# Fitting a helical minibinder to a loop-rich surface

A surface built largely from loops poses an awkward chemical problem. Its glycines and prolines leave polar backbone exposed, so a binder has to replace the water around those groups while also covering the hydrophobic side chains among them. Such is this site on a beta-lactamase-related domain-containing protein from Acrocarpospora phusangensis.

Target sequence: MDARSTPQNARLQAMLATVPDMPAGFSDRARDHWQPPFTPADGNCRKIFAFVEGRPPKEDLSAVSAVTYQGAGVGALAAVSVAVYHGDLSAKRLLTMRDAVSKCVIADDSTPGGSNRLTSFPLPMNEDGWTGRRLKGRVGGYPYEMHLVVARQGRTVMALVNGGVRPPDVKRTEELGRLLMAKVGTLDL

Starting minibinder, 65 residues: MSEEERKKTIKLYTEMLVRSVLKLGDGDAQGLERVIKDMVPEDVYKEVVKRAKKQVKKIRKKRKR

Predicted structure:
Amino acid sequence: MDARSTPQNARLQAMLATVPDMPAGFSDRARDHWQPPFTPADGNCRKIFAFVEGRPPKEDLSAVSAVTYQGAGVGALAAVSVAVYHGDLSAKRLLTMRDAVSKCVIADDSTPGGSNRLTSFPLPMNEDGWTGRRLKGRVGGYPYEMHLVVARQGRTVMALVNGGVRPPDVKRTEELGRLLMAKVGTLDL
Amino acid sequence: MSEEERKKTIKLYTEMLVRSVLKLGDGDAQGLERVIKDMVPEDVYKEVVKRAKKQVKKIRKKRKR
């Protein structure tokens, strides 16, 4: 039995499917998981992108769900991936993700000859224990910027992306993260 | 979305995608296409891709003489 076929996973999927209290500008109905604009060549960046896509570390994984919410106007997207681990192993998985986040400095497109590139910068967060990064650069020749947040609550590790062709607002990213973590917290996970 | 907003949005993203394809090639431009897909309604996205492909093809034919 895998993590995607459990009753726990069904509850997680249902909770993410519709989020009526979404901050202004984001759809309250989930769509498919994030497809990043490119696959990074750097292994640490790849780990982070894979997590947001819904492919977190599989060891001791008991549930996972990954979705996107469309933002209003040009350049807005919220992508979230929520992974639930057995026992207290979420803390270990958070540390693994924090390590990858700290080492993902430049996300260059893995495609030979490709010019897509994002550079990672610190993003201070108001929430204790949250790890935030600002990834900035070009995708398809156009400016692109996203906030990346990794956080843990109980047995759950969450990765969140907010961004697009317009620079995201850190306050908005924090609102999204707080809302989604609070909703996950209402589940008996 | 109003019809006027829809037309402006299609025009904007079509121009962006065409420029991306012609300057950087299909591979890099696919990243921008994914970004566009995330930002607009499905019908708008499909129209953008359709127009961009048509316009790129037309421009490439002119350049091959």

All structures here, and all verdicts on whether a mutation strengthens, weakens or preserves binding, are computed rather than measured. Each trial mutates the binder, starting from the running best.

## The surfaces around target L77 and Y142

Versus the running best, still the starting design, the D38N variant is probably the stronger binder. In the binder's second helix, D38 rests on target L77 and uses its backbone to hydrogen-bond with target Q70. Asparagine keeps the packing but bonds to the backbone of target Q35 instead. An amide can donate a hydrogen bond and costs less than a carboxylate to desolvate beside a leucine, either of which could explain the gain. D38N is carried forward.

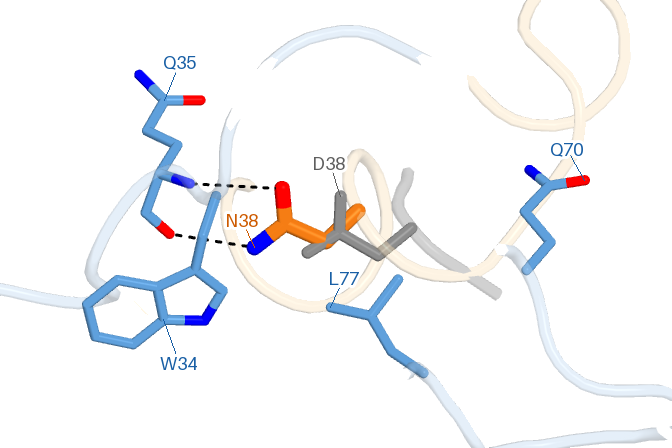
D38N with target W34, Q35, Q70 and L77, showing the old side chain in gray, the new one in orange and target residues in blue. Dashes in these pictures mark polar contacts in a single prediction; some don't hold up in repeat predictions, and the text doesn't count them.

Set against the running best, M16I is predicted to bind worse. Both side chains reach from the first helix to target Y142. Binder R34 also loses a hydrogen bond to the backbone of target P36, though the trouble may simply be that a branched isoleucine fits the ring less well.

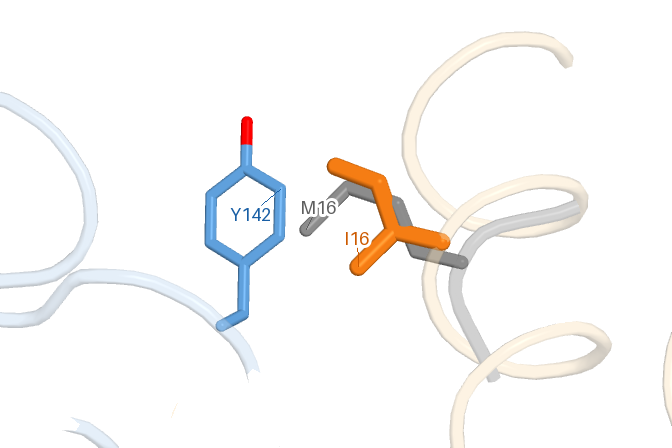
M16I beside target Y142.

The predicted effect of M16F on binding is negative. Phenylalanine also lies against target Y142, so the contacts alone do not explain it. With two different hydrophobic shapes faring worse, I suspect that methionine's flexibility matters here.

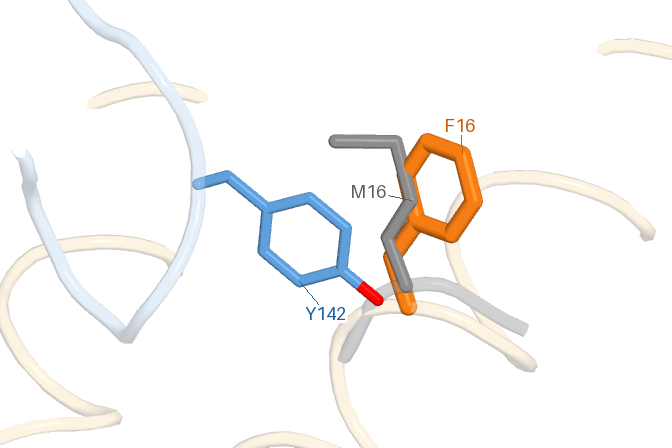
M16F beside target Y142.

Checked in silico, N38W looks like a wash. Tryptophan gives up the hydrogen bond to target Q35 and spreads across target R31, D32, Q35, T68 and L77. Other contacts shift too: the backbone of binder K37 gains a bond to target R31, while that of binder V40 loses one to target Q70. The gains and losses may cancel, and N38 stays.

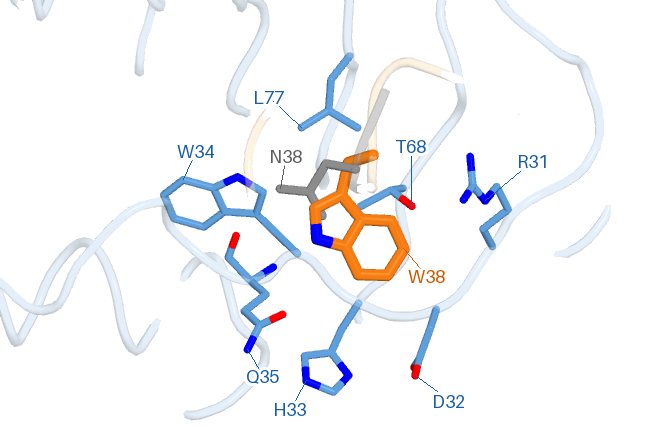
N38W among target R31, D32, Q35, T68 and L77.

## The target's proline and glycine loops

With R34G, predicted affinity falls sharply. Binder R34 lies along target Q35 and P37 and hydrogen-bonds to the P36 backbone, whereas glycine only grazes that loop. Further along, binder M39 moves from target V165 to L77, and binder V40 loses its bond to target Q70. Glycine removes packing surface and tends to loosen a helix, and both effects could contribute.

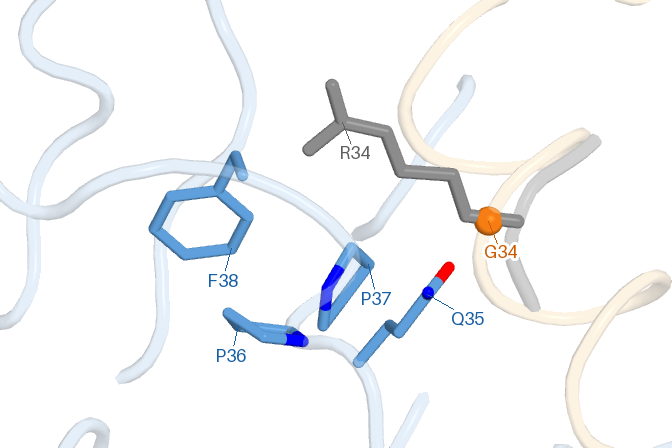
R34G against target Q35, P36, P37 and F38.

The S20A variant is probably a weaker binder than the running best. Binder S20 hydrogen-bonds to the backbone of target G140, which alanine scarcely contacts. A salt bridge appears between binder E42 and target R31, but apparently does not make up for the missing hydroxyl.

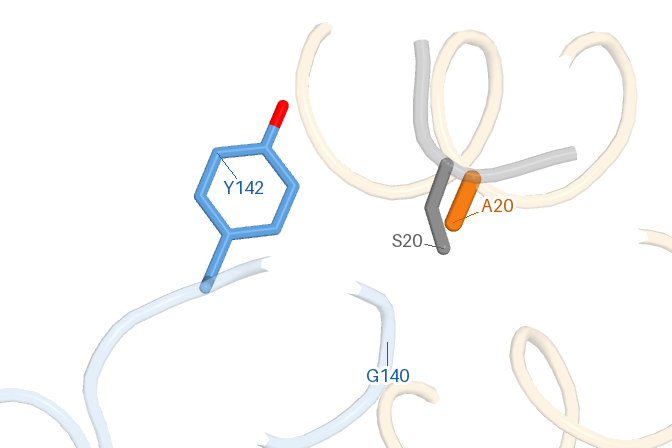
S20A near target G140 and Y142.

The G31E variant is computed to bind far worse than the running best. Binder G31 sits in light contact with target P37, N116 and V139, and with glutamate there the complex cannot be modelled reliably. There is probably too little room for the side chain, and nearby target D109 may repel its charge.

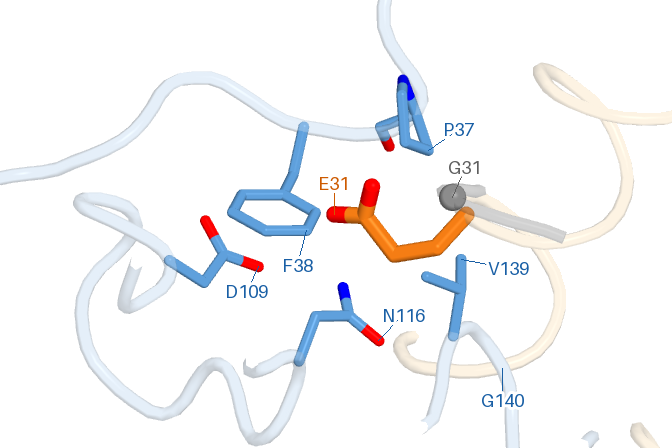
G31E with target P37, D109, N116 and V139.

The modelled effect of D28Y on binding is strongly negative. Despite the like charge of target D109 close by, binder D28 nestles against target G114 and S115 and hydrogen-bonds to both the backbone and side chain of that serine. Tyrosine instead lies on target T111, G113 and G114 and bonds to the P112 backbone. Binder R34 loses its bond to target P36 and binder M39 leaves target V165, suggesting that the ring disturbs the seating of the whole helix.

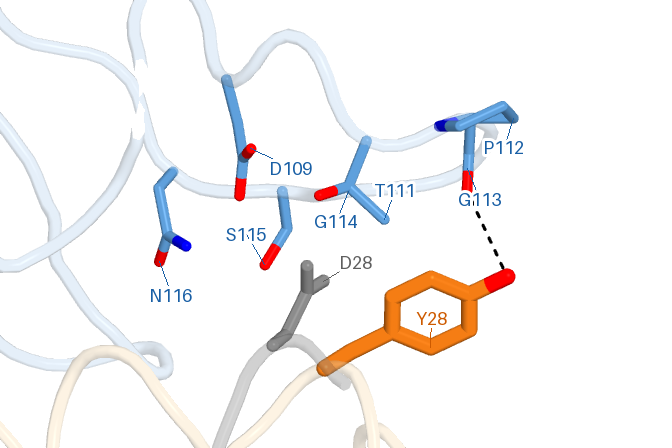
D28Y beside target D109 and the loop from T111 to N116.

In silico, S20V looks like a severe downgrade. Where serine bonds to the backbone of target G140, valine yields no dependable binding arrangement to inspect. Alanine also lacks the hydroxyl yet costs less, so I infer that valine's branched bulk adds a steric problem.

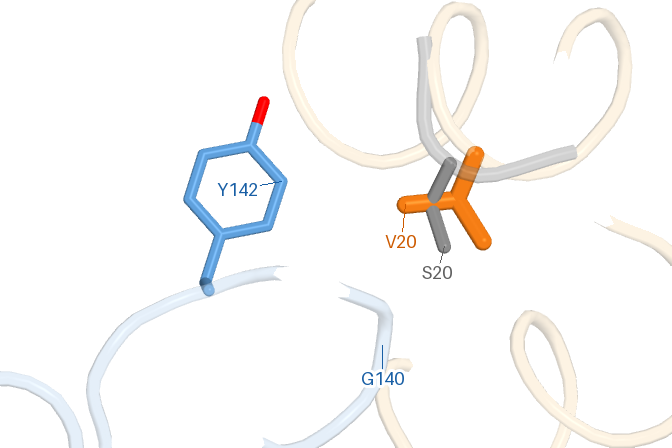
S20V near target G140 and Y142.

## The patches around target V74 and P37

With Y13A, the binder's expected affinity falls. In the running best, Y13 of the first helix covers target V74 and V165 and hydrogen-bonds to the G75 backbone. Alanine makes no lasting contact, and binder M39 slips from target V165 to L77. The tyrosine may therefore both grip the target and help position that methionine.

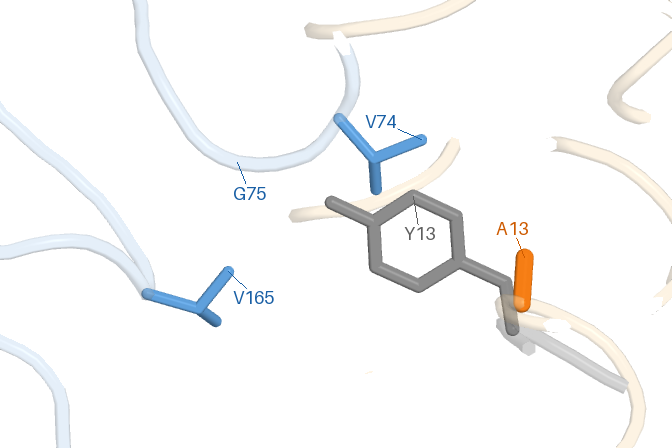
Y13A with target V74, G75 and V165.

Compared with the running best, Y13N is also predicted to be the weaker binder. Asparagine merely brushes target V74 and makes no bond to G75. Binder M39 again trades target V165 for L77, and binder V40 loses its bond to target Q70. A polar group seems insufficient without the ring's reach and surface.

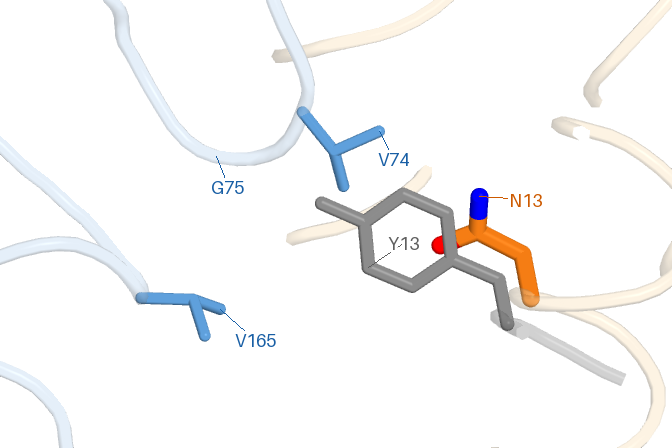
Y13N with target V74, G75 and V165.

Assessed against the running best, R34K has equivalent predicted binding. Lysine stays on target P37 but loses arginine's packing against Q35 and its bond to P36, while binder V35 picks up target V139. That hydrogen bond thus appears dispensable. With nothing gained, R34 is retained.

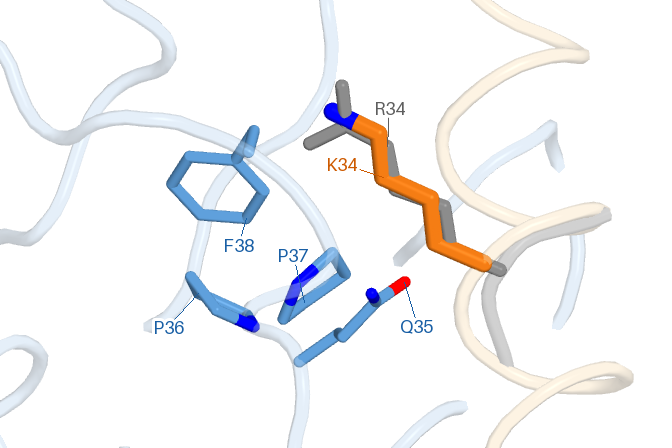
R34K against target Q35, P36, P37 and F38.

The computed effect of R34L is neutral. Of arginine's contacts, leucine likewise keeps only target P37, and binder K37 gains a hydrogen bond to target Q35. The positive charge seems optional too. What arginine, lysine and leucine share, and glycine lacks, is a helix-friendly side chain with hydrocarbon to lay against the proline.

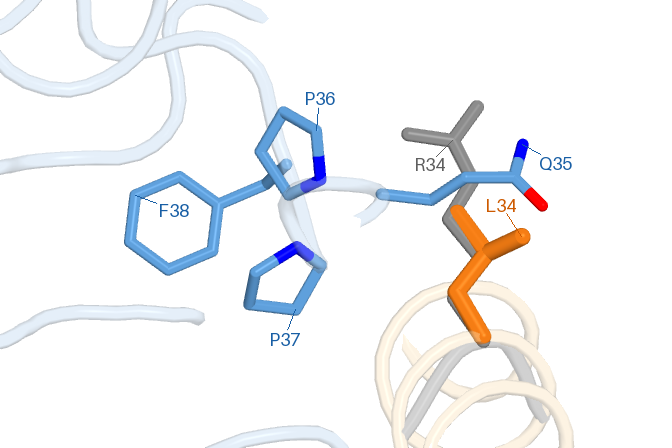
R34L against target Q35, P36, P37 and F38.

## Along the binder's second helix

Checked computationally, D28R looks like a downgrade. Arginine removes the like-charge pairing with target D109 but forms no salt bridge to it. It leaves aspartate's contacts with target G114 and S115 to lie against G113 and bond to its backbone. Binder L24 gains target S115, and binder M39 moves from target V165 to L77. As with tyrosine, a large side chain here seems to shift the helix.

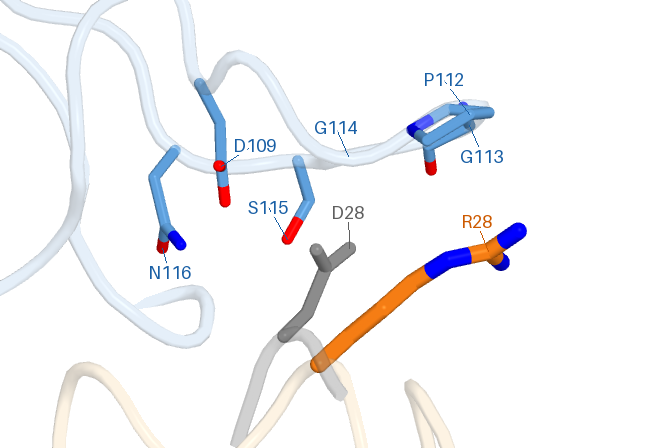
D28R beside target D109, G113, G114 and S115.

With K37Y, predicted affinity rises. Binder K37 hardly reaches target Q35, whereas Y37 lies against target R31 and Q35, hydrogen-bonds to R31 and D32, and adds a bond from its own backbone to R31. Binder M39 also gains target A76. The likely benefit is that an underused position now offers both a broad ring and a hydroxyl to a polar loop. K37Y joins D38N in the running best.

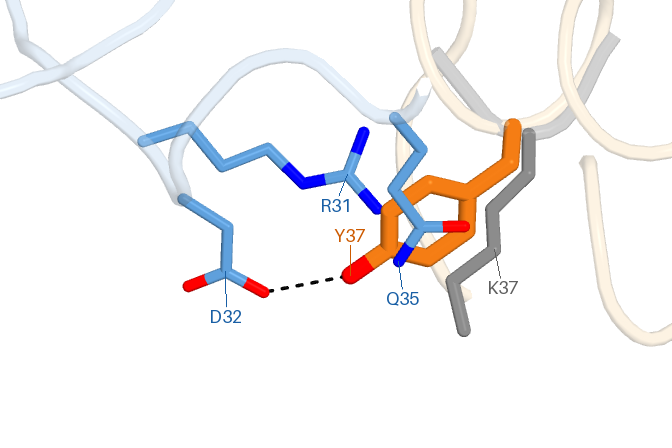
K37Y with target R31, D32 and Q35.

Versus this new running best, D28A is probably an equally good binder. Alanine keeps the main-chain bond to target N116 but drops the contacts with G114 and S115. Binder S20 gains packing against target G140, while binder M39 loses target A76. Relief from repulsion by target D109 may offset the lost hydrogen bonds. This also suggests that tyrosine and arginine suffer more from their bulk than from the absence of aspartate. D28 stays.

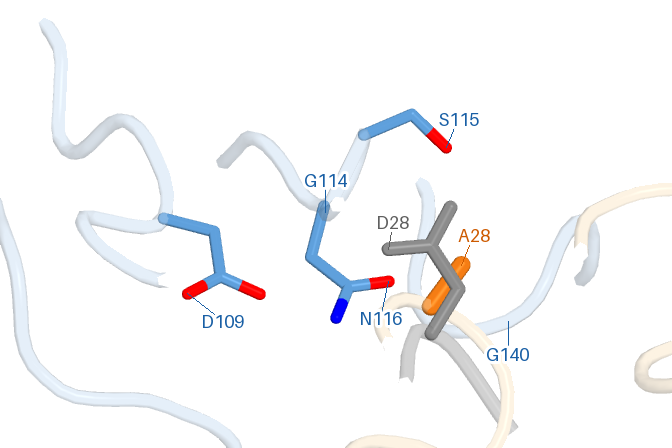
D28A with target D109, G114, S115, N116 and G140.

The G27A variant is judged computationally to bind about as well as the running best. Binder G27 has no persistent target contact, and alanine only skims target T111 and N116. The methyl seems to fit without adding anything useful, and it is not kept.

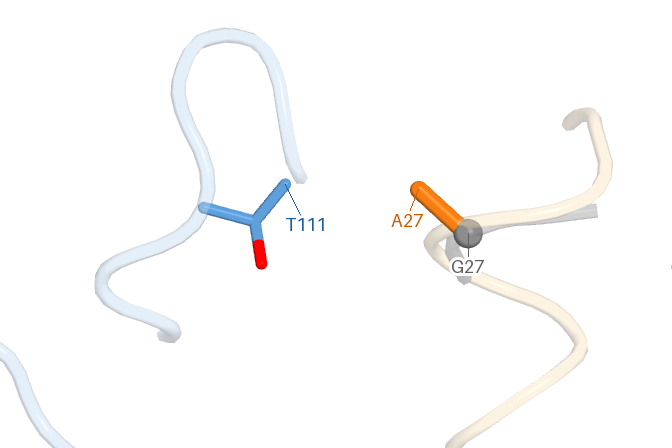
G27A near target T111.

The predicted effect of V35F on binding is strongly negative. Binder V35 rests on target Y144. Phenylalanine keeps that contact and extends to target G75, G164 and V165, while binder M39 moves off V165 and onto target L77. The ring touches more of the target, but probably does so by taking the methionine's space and wedging the helix out of position.

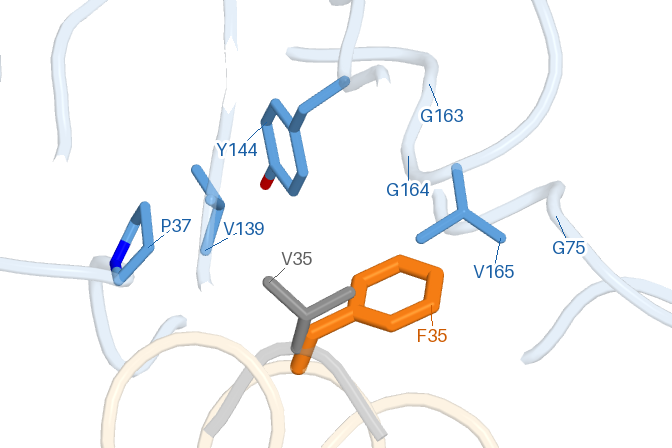
V35F among target G75, Y144, G164 and V165.

## The interface as a whole

The best design is D38N/K37Y, which is predicted to bind far better than the starting design and has a confidently modelled interface.

Final sequence: MSEEERKKTIKLYTEMLVRSVLKLGDGDAQGLERVIYNMVPEDVYKEVVKRAKKQVKKIRKKRKR

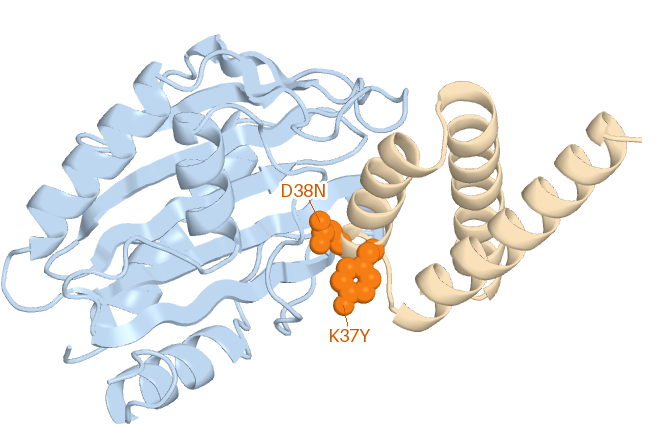
The final complex, with the target in pale blue, the binder in pale orange and the mutated side chains N38 and Y37 as orange spheres.

The predictions favor neutral, hydrogen-bonding side chains facing the target loop from R31 to Q35: tyrosine at binder position 37 and asparagine at 38, where tryptophan does about as well in the earlier K37 background. On the binder's first helix they favor flexible M16 against target Y142 and the small hydroxyl of S20 at target G140. Binder Y13 also outperforms its smaller replacements, although it is not among the main contacts in the final model.

On the second helix, the predictions favor a close fit: aspartate or alanine at 28, glycine at 31, valine at 35 against target Y144, and enough hydrocarbon at 34 to cover target P37. Binder L24, L32, M39 and V40 also contact the target but are untested by mutation. Every variant modelled with binder M39 displaced from target V165 fares worse, which makes that shift a useful warning sign, though not a proven cause.

The changes to avoid, by these predictions, are large side chains at binder positions 28 and 35, glutamate at 31, glycine at 34, stiffer hydrophobic residues at 16, and loss of the ring at 13 or the hydroxyl at 20.